Client: A tryptophan in a helix near the end of the target's chain is the site's most distinctive residue. The target is the ribosomal silencing factor RsfS from Candidatus Kinetoplastibacterium, possibly just one domain of it.

Target sequence: MNDEITKLENCVISLLNDFKAKDIKIINTSKSTALFDKIIIATATSNTHARAIALNTSKLQKTFKYKKIKGHIEGIDNGEWIVIDLNYIIVHIMQTSIRNFYNLEDYWNNITL

Starting minibinder, 80 residues: MSREEKKKLAREYEEKILEESGSIIVYNLARILGLLAAEASDEKAEKIFEEFEEILEKVKEGVSPREIPEMIFEAIKKYQ

Structure prediction before any mutation:
């Protein structure tokens, strides 16, 4: 379980770097909720960039073959804020203005201690 | 209400909102509001839980997908 989550995390980070996502942040949420263990937040520069990252990230679920919410992607049509559910890891791909506006990592970091 | 009790109640609302909305975006916003409730005074936490009830009611009504995220975000701003 933990080794599989670490492998998935590493795959997500590698993919984000390959697609030139910016400001990658990893937040451990296992103490805050039982539904997933990690949040990964990254910045995309456009709707097209965000969609490319999100679609490729969603394919990682097939490799790990564990599905609680069937690899759901939300927000792909708009492209300003896309969420990919990889079961134990929730990935947020956000454009700069939306990421700064919501500042999700500030709230999550304050709670995960 | 202890911090742990506030966390437990917040998780109950968050999970219900996820179940009813089917939206990960809505769920993640609800979790931020839940963190605020857990860290708040008893009086402030009570008001935040009232907001959770209103949000859940609107989710069950099936209001516009954009309306729920904005509603939760406004609650987050009000109580941060």
């Amino acid at each position: 379980m933990n080794d599989e989550i670490t492998k998935l995390e590493n795959c997500v980070i590698s993919l984000l770097n390959d697609f030139k996502a910016k400001d990658i942040k990893i937040i451990n949420t296992s103490k805050s909720t039982a539904l997933f263990d990690k949040i990964i937040i990254a910045t995309a520069t456009s709707n097209t960039h965000a969609r490319a990252i999100a679609l490729n990230t969603s394919k990682l679920q097939k490799t790990f073959k564990y599905k609680k919410i069937k690899g759901h992607i939300e927000g792909i049509d708009n492209g300003e804020w896309i969420v990919i559910d990889l079961n134990y890891i929730i990935v947020h791909i956000m454009q700069t203005s939306i990421r700064n506006f919501y500042n999700l990592e500030d709230y999550w970091n304050n709670i995960t201690l | 209400m202890s911090r742990e009790e506030k966390k437990k109640l917040a998780r109950e609302y968050e999970e219900k909102i996820l179940e009813e909305s089917g939206s990960i975006i809505v769920y993640n916003l609800a979790r931020i509001l839940g963190l605020l409730a857990a860290e708040a005074s008893d009086e402030k936490a009570e008001k935040i839980f009232e907001e959770f009830e209103e949000i859940l009611e609107k989710v069950k009504e099936g209001v516009s997908p954009r309306e729920i995220p904005e509603m939760i975000f406004e609650a987050i701003k009000k109580y941060q």

How are substitutions in this binder judged?

Consultant: Structures and outcomes alike are computed, with each effect inferred from how a model rates the predicted interface, and nothing is measured. Each mutant is built on the running best and compared with it. Initially that is the starting design, which the model cannot place on the target with confidence.

Client: What does Arg11Met/Ser23Thr do, in the binder's first helix and the following loop?

Consultant: It ranks worse. It removes a positive charge and adds a branch in the loop, but neither design has a reliable placement, so contacts offer no explanation.

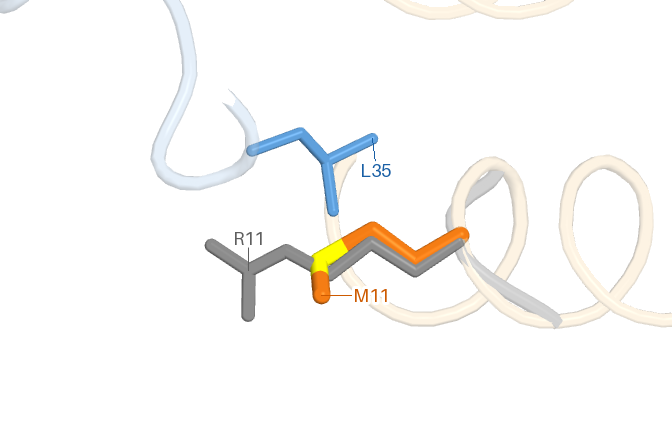
Arg11Met near target Leu35, with the old binder laid onto the new pose, the old side chain gray, the new one orange and target residues blue. Throughout, dashed lines are the polar contacts of just the one model drawn; only those that persist from model to model count as bonds in the text.

Client: And Ile25Leu/Glu39Trp, both in the second helix?

Consultant: That is a predicted loss. One substitution reshapes a hydrocarbon side chain and the other trades an acid for a bulky ring. The pose stays uncertain, and their effects cannot be separated.

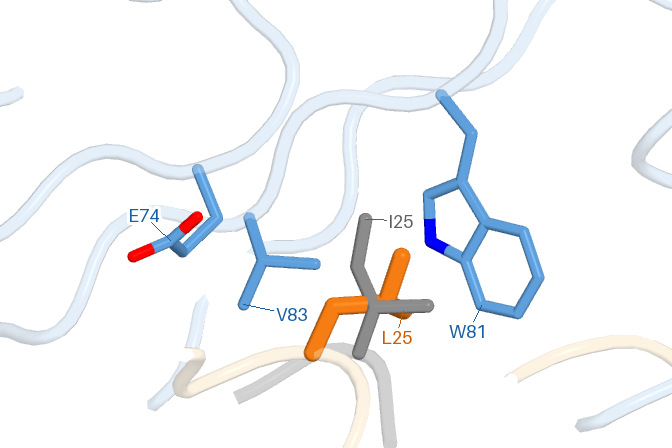
Ile25Leu with target Glu74, Trp81 and Val83.

Client: What about Tyr27Phe/Leu35Met, in the same helix?

Consultant: It ranks about the same. Dropping a hydroxyl and making a nonpolar side chain more flexible are conservative changes, and the binder still has no settled position.

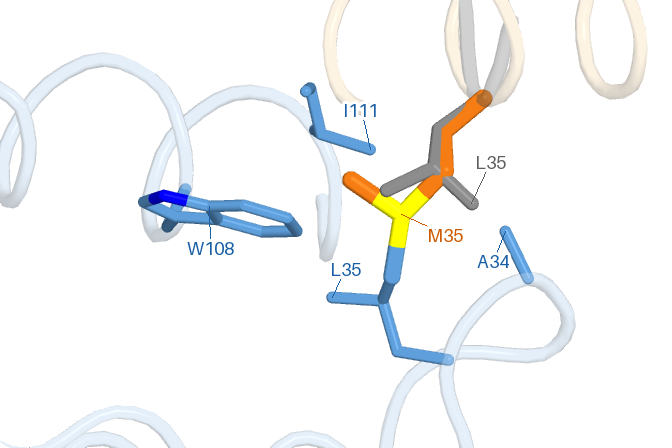
Leu35Met near target Leu35, Trp108 and Ile111, with the old binder laid onto the new pose.

Client: How does Ile32Ala fare?

Consultant: It is less likely to bind, by the model. Alanine offers less hydrophobic surface from the second helix, which may matter, though no dependable contacts support that inference.

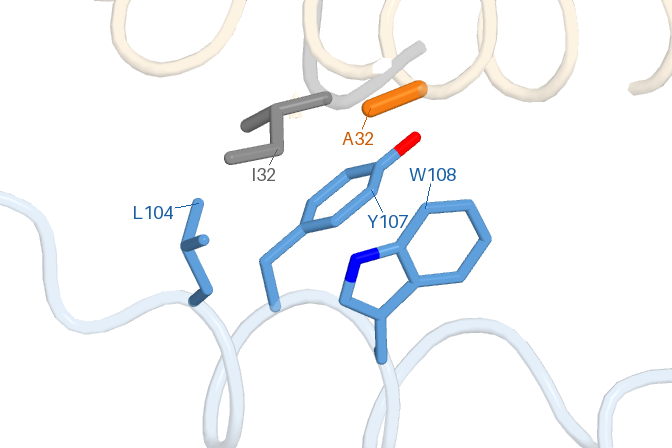
Ile32Ala with target Leu104, Tyr107 and Trp108.

Client: What happens with Ile25Pro?

Consultant: This is predicted to impair binding. Proline has no backbone NH to donate a hydrogen bond and restricts the chain, but with the pose unresolved, the cause is uncertain.

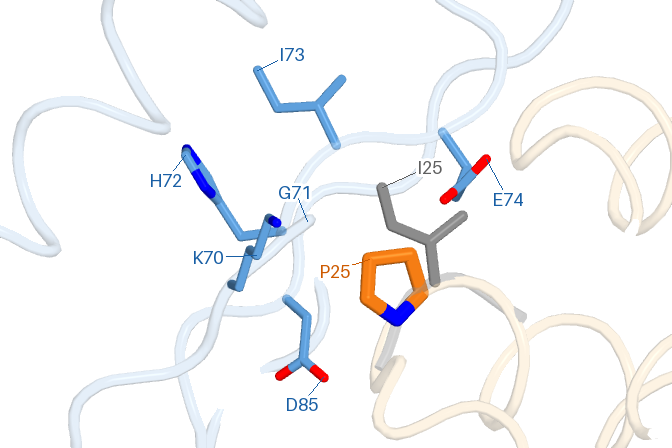
Ile25Pro near target His72, Ile73 and Glu74, with the old binder laid onto the new pose.

Client: And Ser23Glu, in the loop?

Consultant: It ranks worse. A small hydroxyl side chain gives way to a longer, charged one, and there is no trustworthy interface to show why that costs anything.

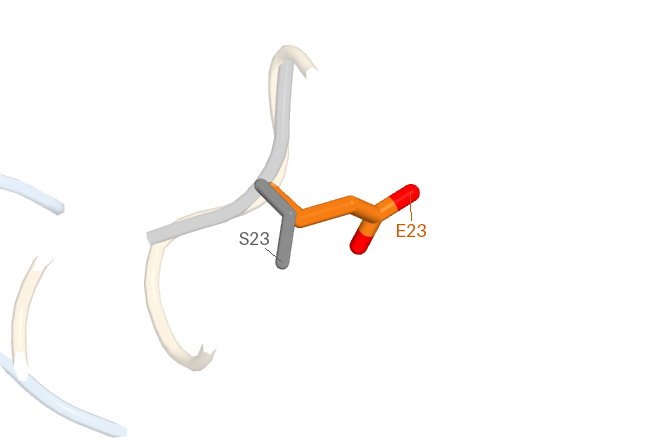
Ser23Glu, with the old binder laid onto the new pose and no target residue close enough to draw.

Client: What does Ile25Lys do?

Consultant: It is a predicted gain and becomes the running best. The binder now has a defined pose. Lys25 lies against target Glu74, Trp81 and Val83, hydrogen-bonds to the backbone of Trp81, and uses its own backbone to bond with Glu74. Lysine plausibly suits this spot because its hydrocarbon stem can cover nonpolar surface while its amine reaches a polar partner.

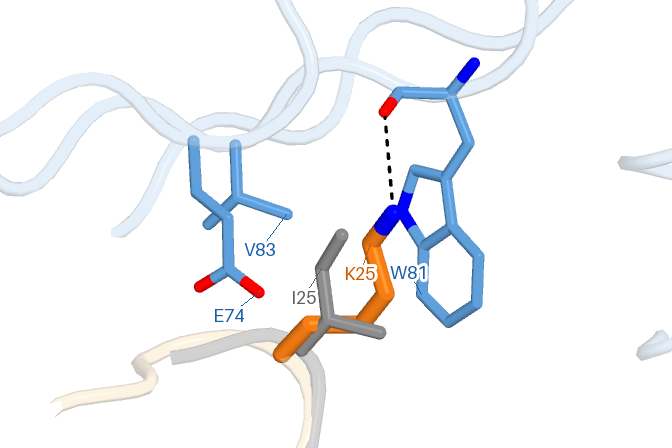
Ile25Lys with target Glu74, Trp81 and Val83.

Client: How about Lys25Val?

Consultant: The predicted loss is large. The defined pose disappears, and with it the contacts to target Glu74, Trp81 and Val83. Valine, like isoleucine, leucine and proline, lacks lysine's reach and polar tip, which suggests that hydrophobicity alone is insufficient here.

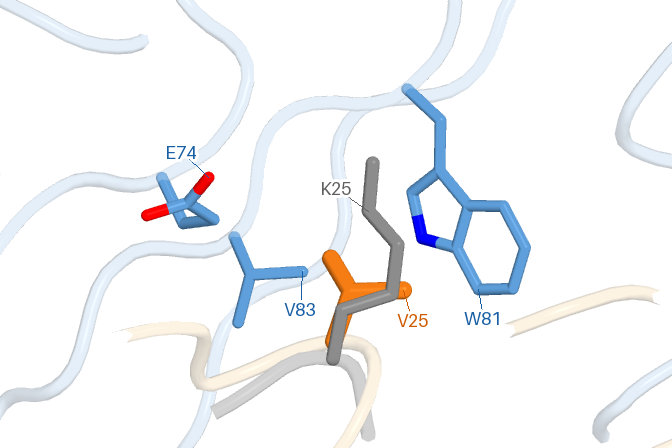
Lys25Val with target Glu74, Trp81 and Val83.

Client: What comes of Ile24Gln/Gln80Phe, in the second helix and at the binder's C-terminus?

Consultant: It ranks far worse, and the placement becomes unreliable. In the running best, Ile24 rests against target His72, Val83 and Asp85, with a backbone hydrogen bond to Glu74, while binder Gln80 touches and hydrogen-bonds to target Tyr107. The mutant makes a nonpolar contact polar and removes a hydrogen-bonding amide, and either could be responsible.

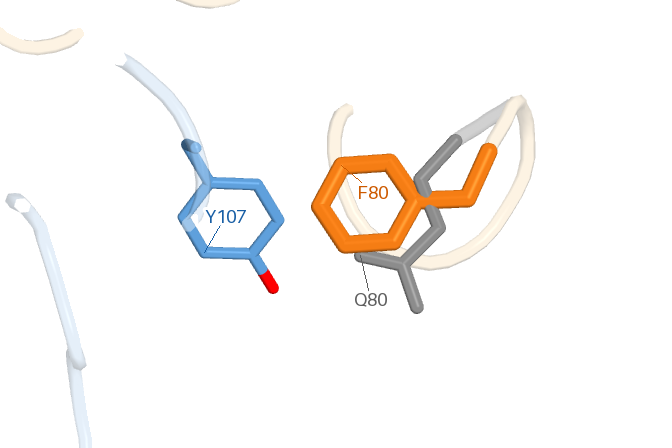
Gln80Phe near target Tyr107, with the mutant laid onto the earlier design's pose.

Client: And Ile24Glu by itself?

Consultant: It is far less likely to bind, by the model, and the pose is lost. A carboxylate beside target Val83 would be costly to bury, and Asp85 and Glu74 could repel it. Together with the glutamine mutant, this suggests that position 24 needs a nonpolar side chain.

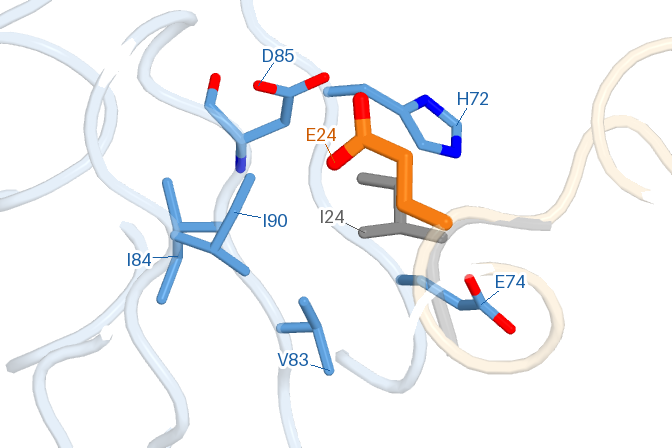
Ile24Glu near target His72, Glu74, Val83 and Asp85, with the mutant laid onto the earlier design's pose.

Client: What does Phe73Thr do in the fourth helix?

Consultant: Predicted binding is essentially unchanged, so Phe73 stays. Its ring meets target Phe101, Tyr102 and Tyr107, whereas threonine keeps only Tyr102. Elsewhere, binder Arg31 gains contact with target Phe36. That may compensate, or the ring may contribute less than its size suggests.

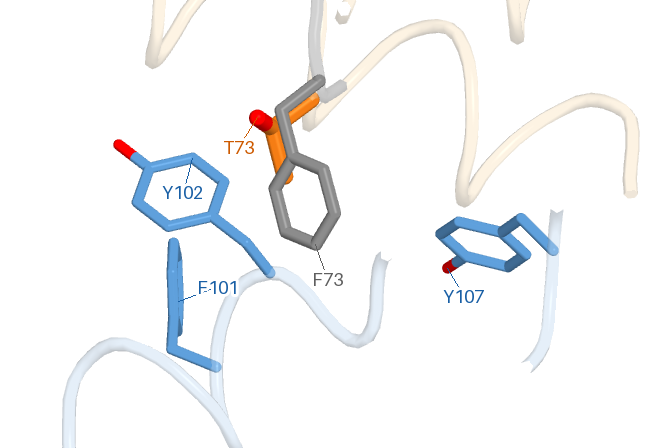
Phe73Thr with target Phe101, Tyr102 and Tyr107.

Client: And Glu70Tyr, a turn away?

Consultant: It ranks level with the running best and is not kept. Glu70 only grazes target Tyr102, while tyrosine leans against Phe101. An added aromatic contact here brings no evident benefit.

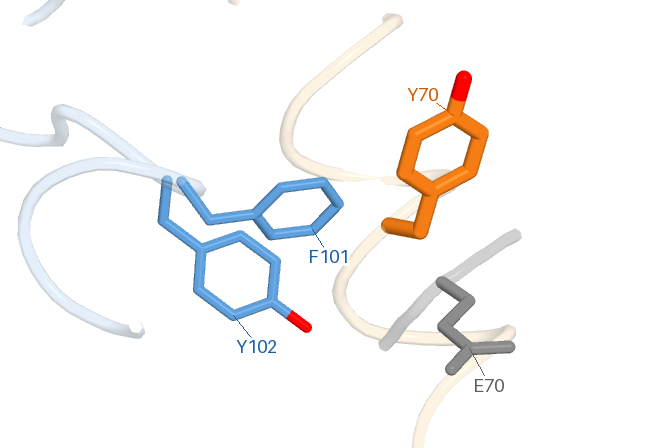
Glu70Tyr with target Phe101 and Tyr102.

Client: What about Arg31Ile, in the second helix?

Consultant: It ranks far better and is carried forward. Arginine hydrogen-bonds to the backbone of target Ser32 and touches Thr33 and Trp108. Isoleucine gives those up and settles against target Leu35, while binder Ile24 loses contact with target Asp85. A compact hydrocarbon probably suits this greasy neighbourhood better than a long, charged side chain, even one that makes a hydrogen bond.

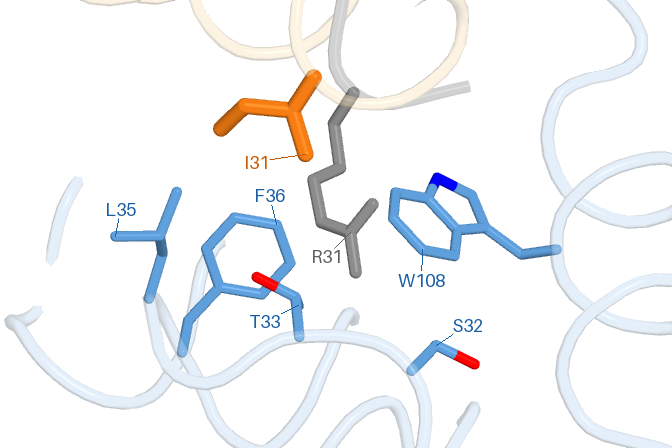
Arg31Ile with target Ser32, Thr33, Leu35, Phe36 and Trp108.

Client: How does Asn28Gln/Ile76Leu fare, in the second and fourth helices?

Consultant: The pair is predicted to improve binding, and both stay. Asn28 just brushes target Phe36 and Ile90, whereas glutamine, one methylene longer, fits against both and reaches His92. Position 76 contacts target Tyr107 either way. Binder Leu29 also picks up target Tyr102, and binder Glu19 lets go of target Lys68. Glutamine's reach is a plausible reason, but neither substitution is tested alone.

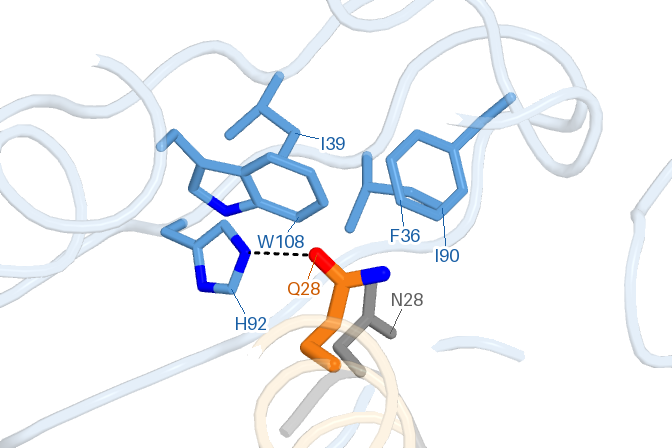
Asn28Gln with target Phe36, Ile90 and His92.

Client: What does Glu14Met do in the first helix?

Consultant: There is no clear predicted gain or loss, so it is set aside. Both side chains merely skim target Leu35. Binder Arg11 loses contact with that leucine, and binder Arg66 loses its salt bridge to target Glu80, without apparent cost.

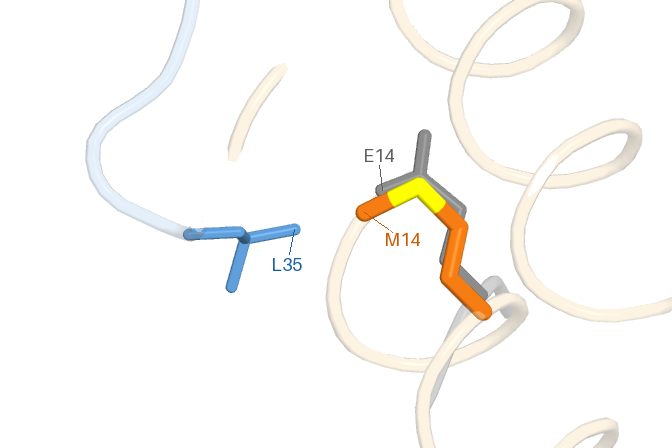
Glu14Met with target Leu35.

Client: And Gly22Val, in the loop?

Consultant: It is about as likely to bind, by the model, and Gly22 remains. Glycine has a glancing contact with target Ile69, and valine finds no lasting partner. Binder Leu36 gains contact with target Ile111, but that does not shift the ranking.

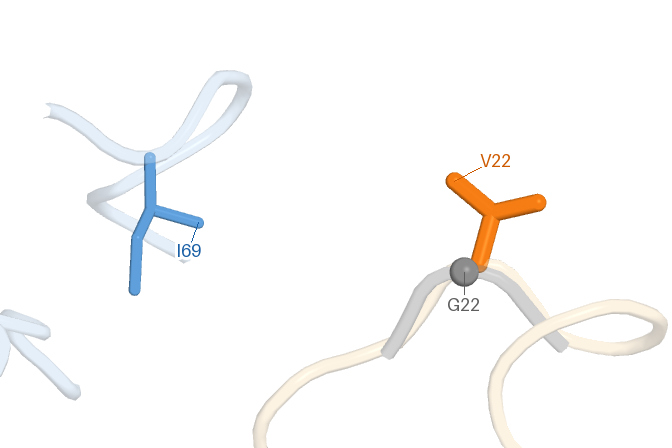
Gly22Val with target Ile69.

Client: What happens with Ile24Leu/Arg66Ile?

Consultant: This mutant ranks better and becomes the running best. Ile24 by now touches only target Val83, apart from its backbone hydrogen bond to Glu74. Leucine keeps both and spreads across Ile69, His72, Ile73, Glu74 and Asp85. In the binder's fourth helix, Ile66 gives up arginine's salt bridge to target Glu80 and makes no consistent contact. Leucine, branching farther from the backbone, may fit the target's strand and loop more closely, though the credit belongs to the pair.

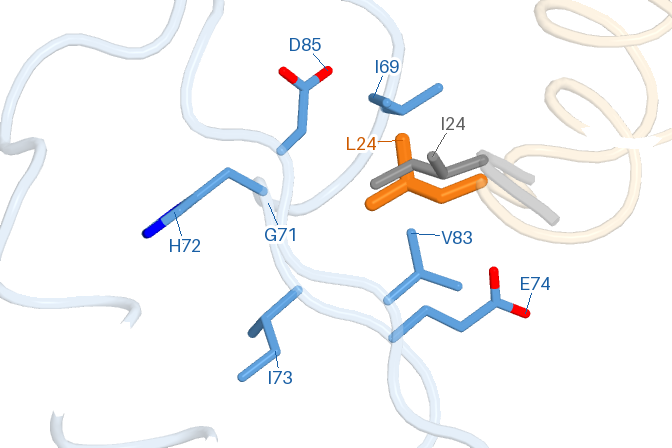
Ile24Leu with target Ile69, His72, Ile73, Glu74, Val83 and Asp85.

Client: And Pro69Ile/Glu70Gln/Met71Glu, in the fourth helix?

Consultant: That is a predicted gain, and all three are kept. Binder Ile69 sits against target Tyr102, which proline only grazes. Gln70 loses glutamate's faint contact with that tyrosine, and position 71 has no stable target partner before or after. Binder Leu36 gains target Ile111, while binder Leu29 loses Tyr102. Better coverage of the tyrosine ring or a more regular helix could explain the result, but no substitution is isolated.

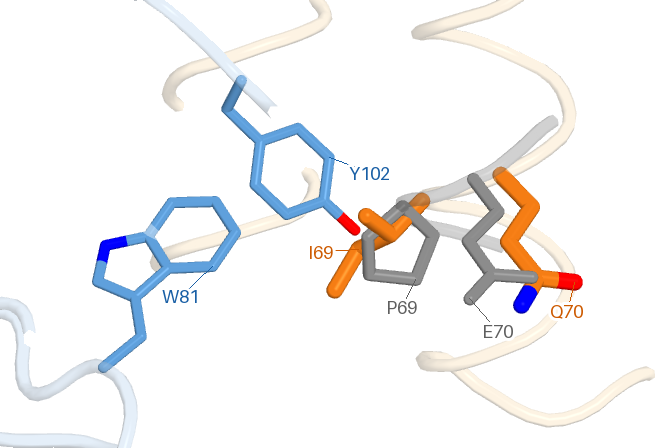
Pro69Ile and Glu70Gln with target Trp81 and Tyr102.

Client: Which design is best overall?

Consultant: That last mutant, which ranks far better than the start and has a confidently predicted interface. It carries Ile24Leu/Ile25Lys/Asn28Gln/Arg31Ile/Arg66Ile/Pro69Ile/Glu70Gln/Met71Glu/Ile76Leu.

Final sequence: MSREEKKKLAREYEEKILEESGSLKVYQLAIILGLLAAEASDEKAEKIFEEFEEILEKVKEGVSPIEIIQEIFEALKKYQ

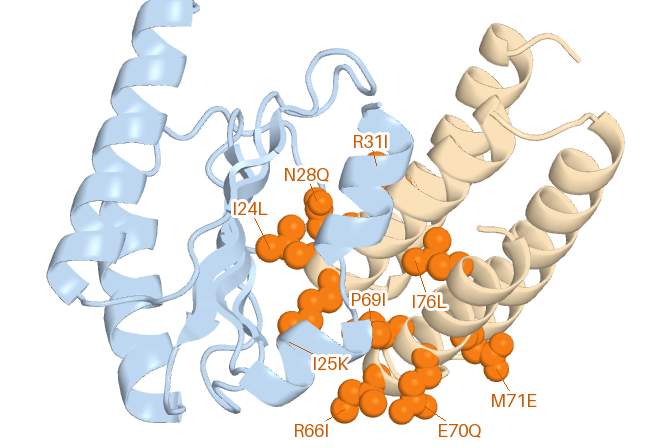
The whole final complex, with the target pale blue, the binder pale orange and side chains that differ from the start as orange spheres.

Client: So what does this target want from a binder?

Consultant: The predictions favor an anchor at the start of the second helix. Binder Leu24 supplies a nonpolar side chain against target His72, Ile73 and Val83, and Lys25 supplies a long stem and polar tip beside Trp81. Both bond through their backbones to target Glu74, which binder Ser23 also hydrogen-bonds.

Farther along, they favor glutamine at 28, reaching target Phe36, Ile90 and His92, followed by an aliphatic face. Binder Ile31 has the clearest support and finally touches target Leu35, Phe36 and Trp108. Binder Ile32, Leu35 and Leu36 together cover target Tyr107, Trp108 and Ile111.

From the fourth helix, nonpolar Ile69, Phe73 and Leu76 meet the target's Phe101, Tyr102 and Tyr107, and the terminal binder Gln80 hydrogen-bonds to Tyr107. Evidence for each of these is weaker, and threonine serves about as well at 73.

The predictions argue against an acid, and probably any polar side chain, at 24, purely hydrocarbon residues at 25, alanine at 32 and arginine at 31. Extra hydrophobic surface at 14, 22 or 70 brings no predicted gain.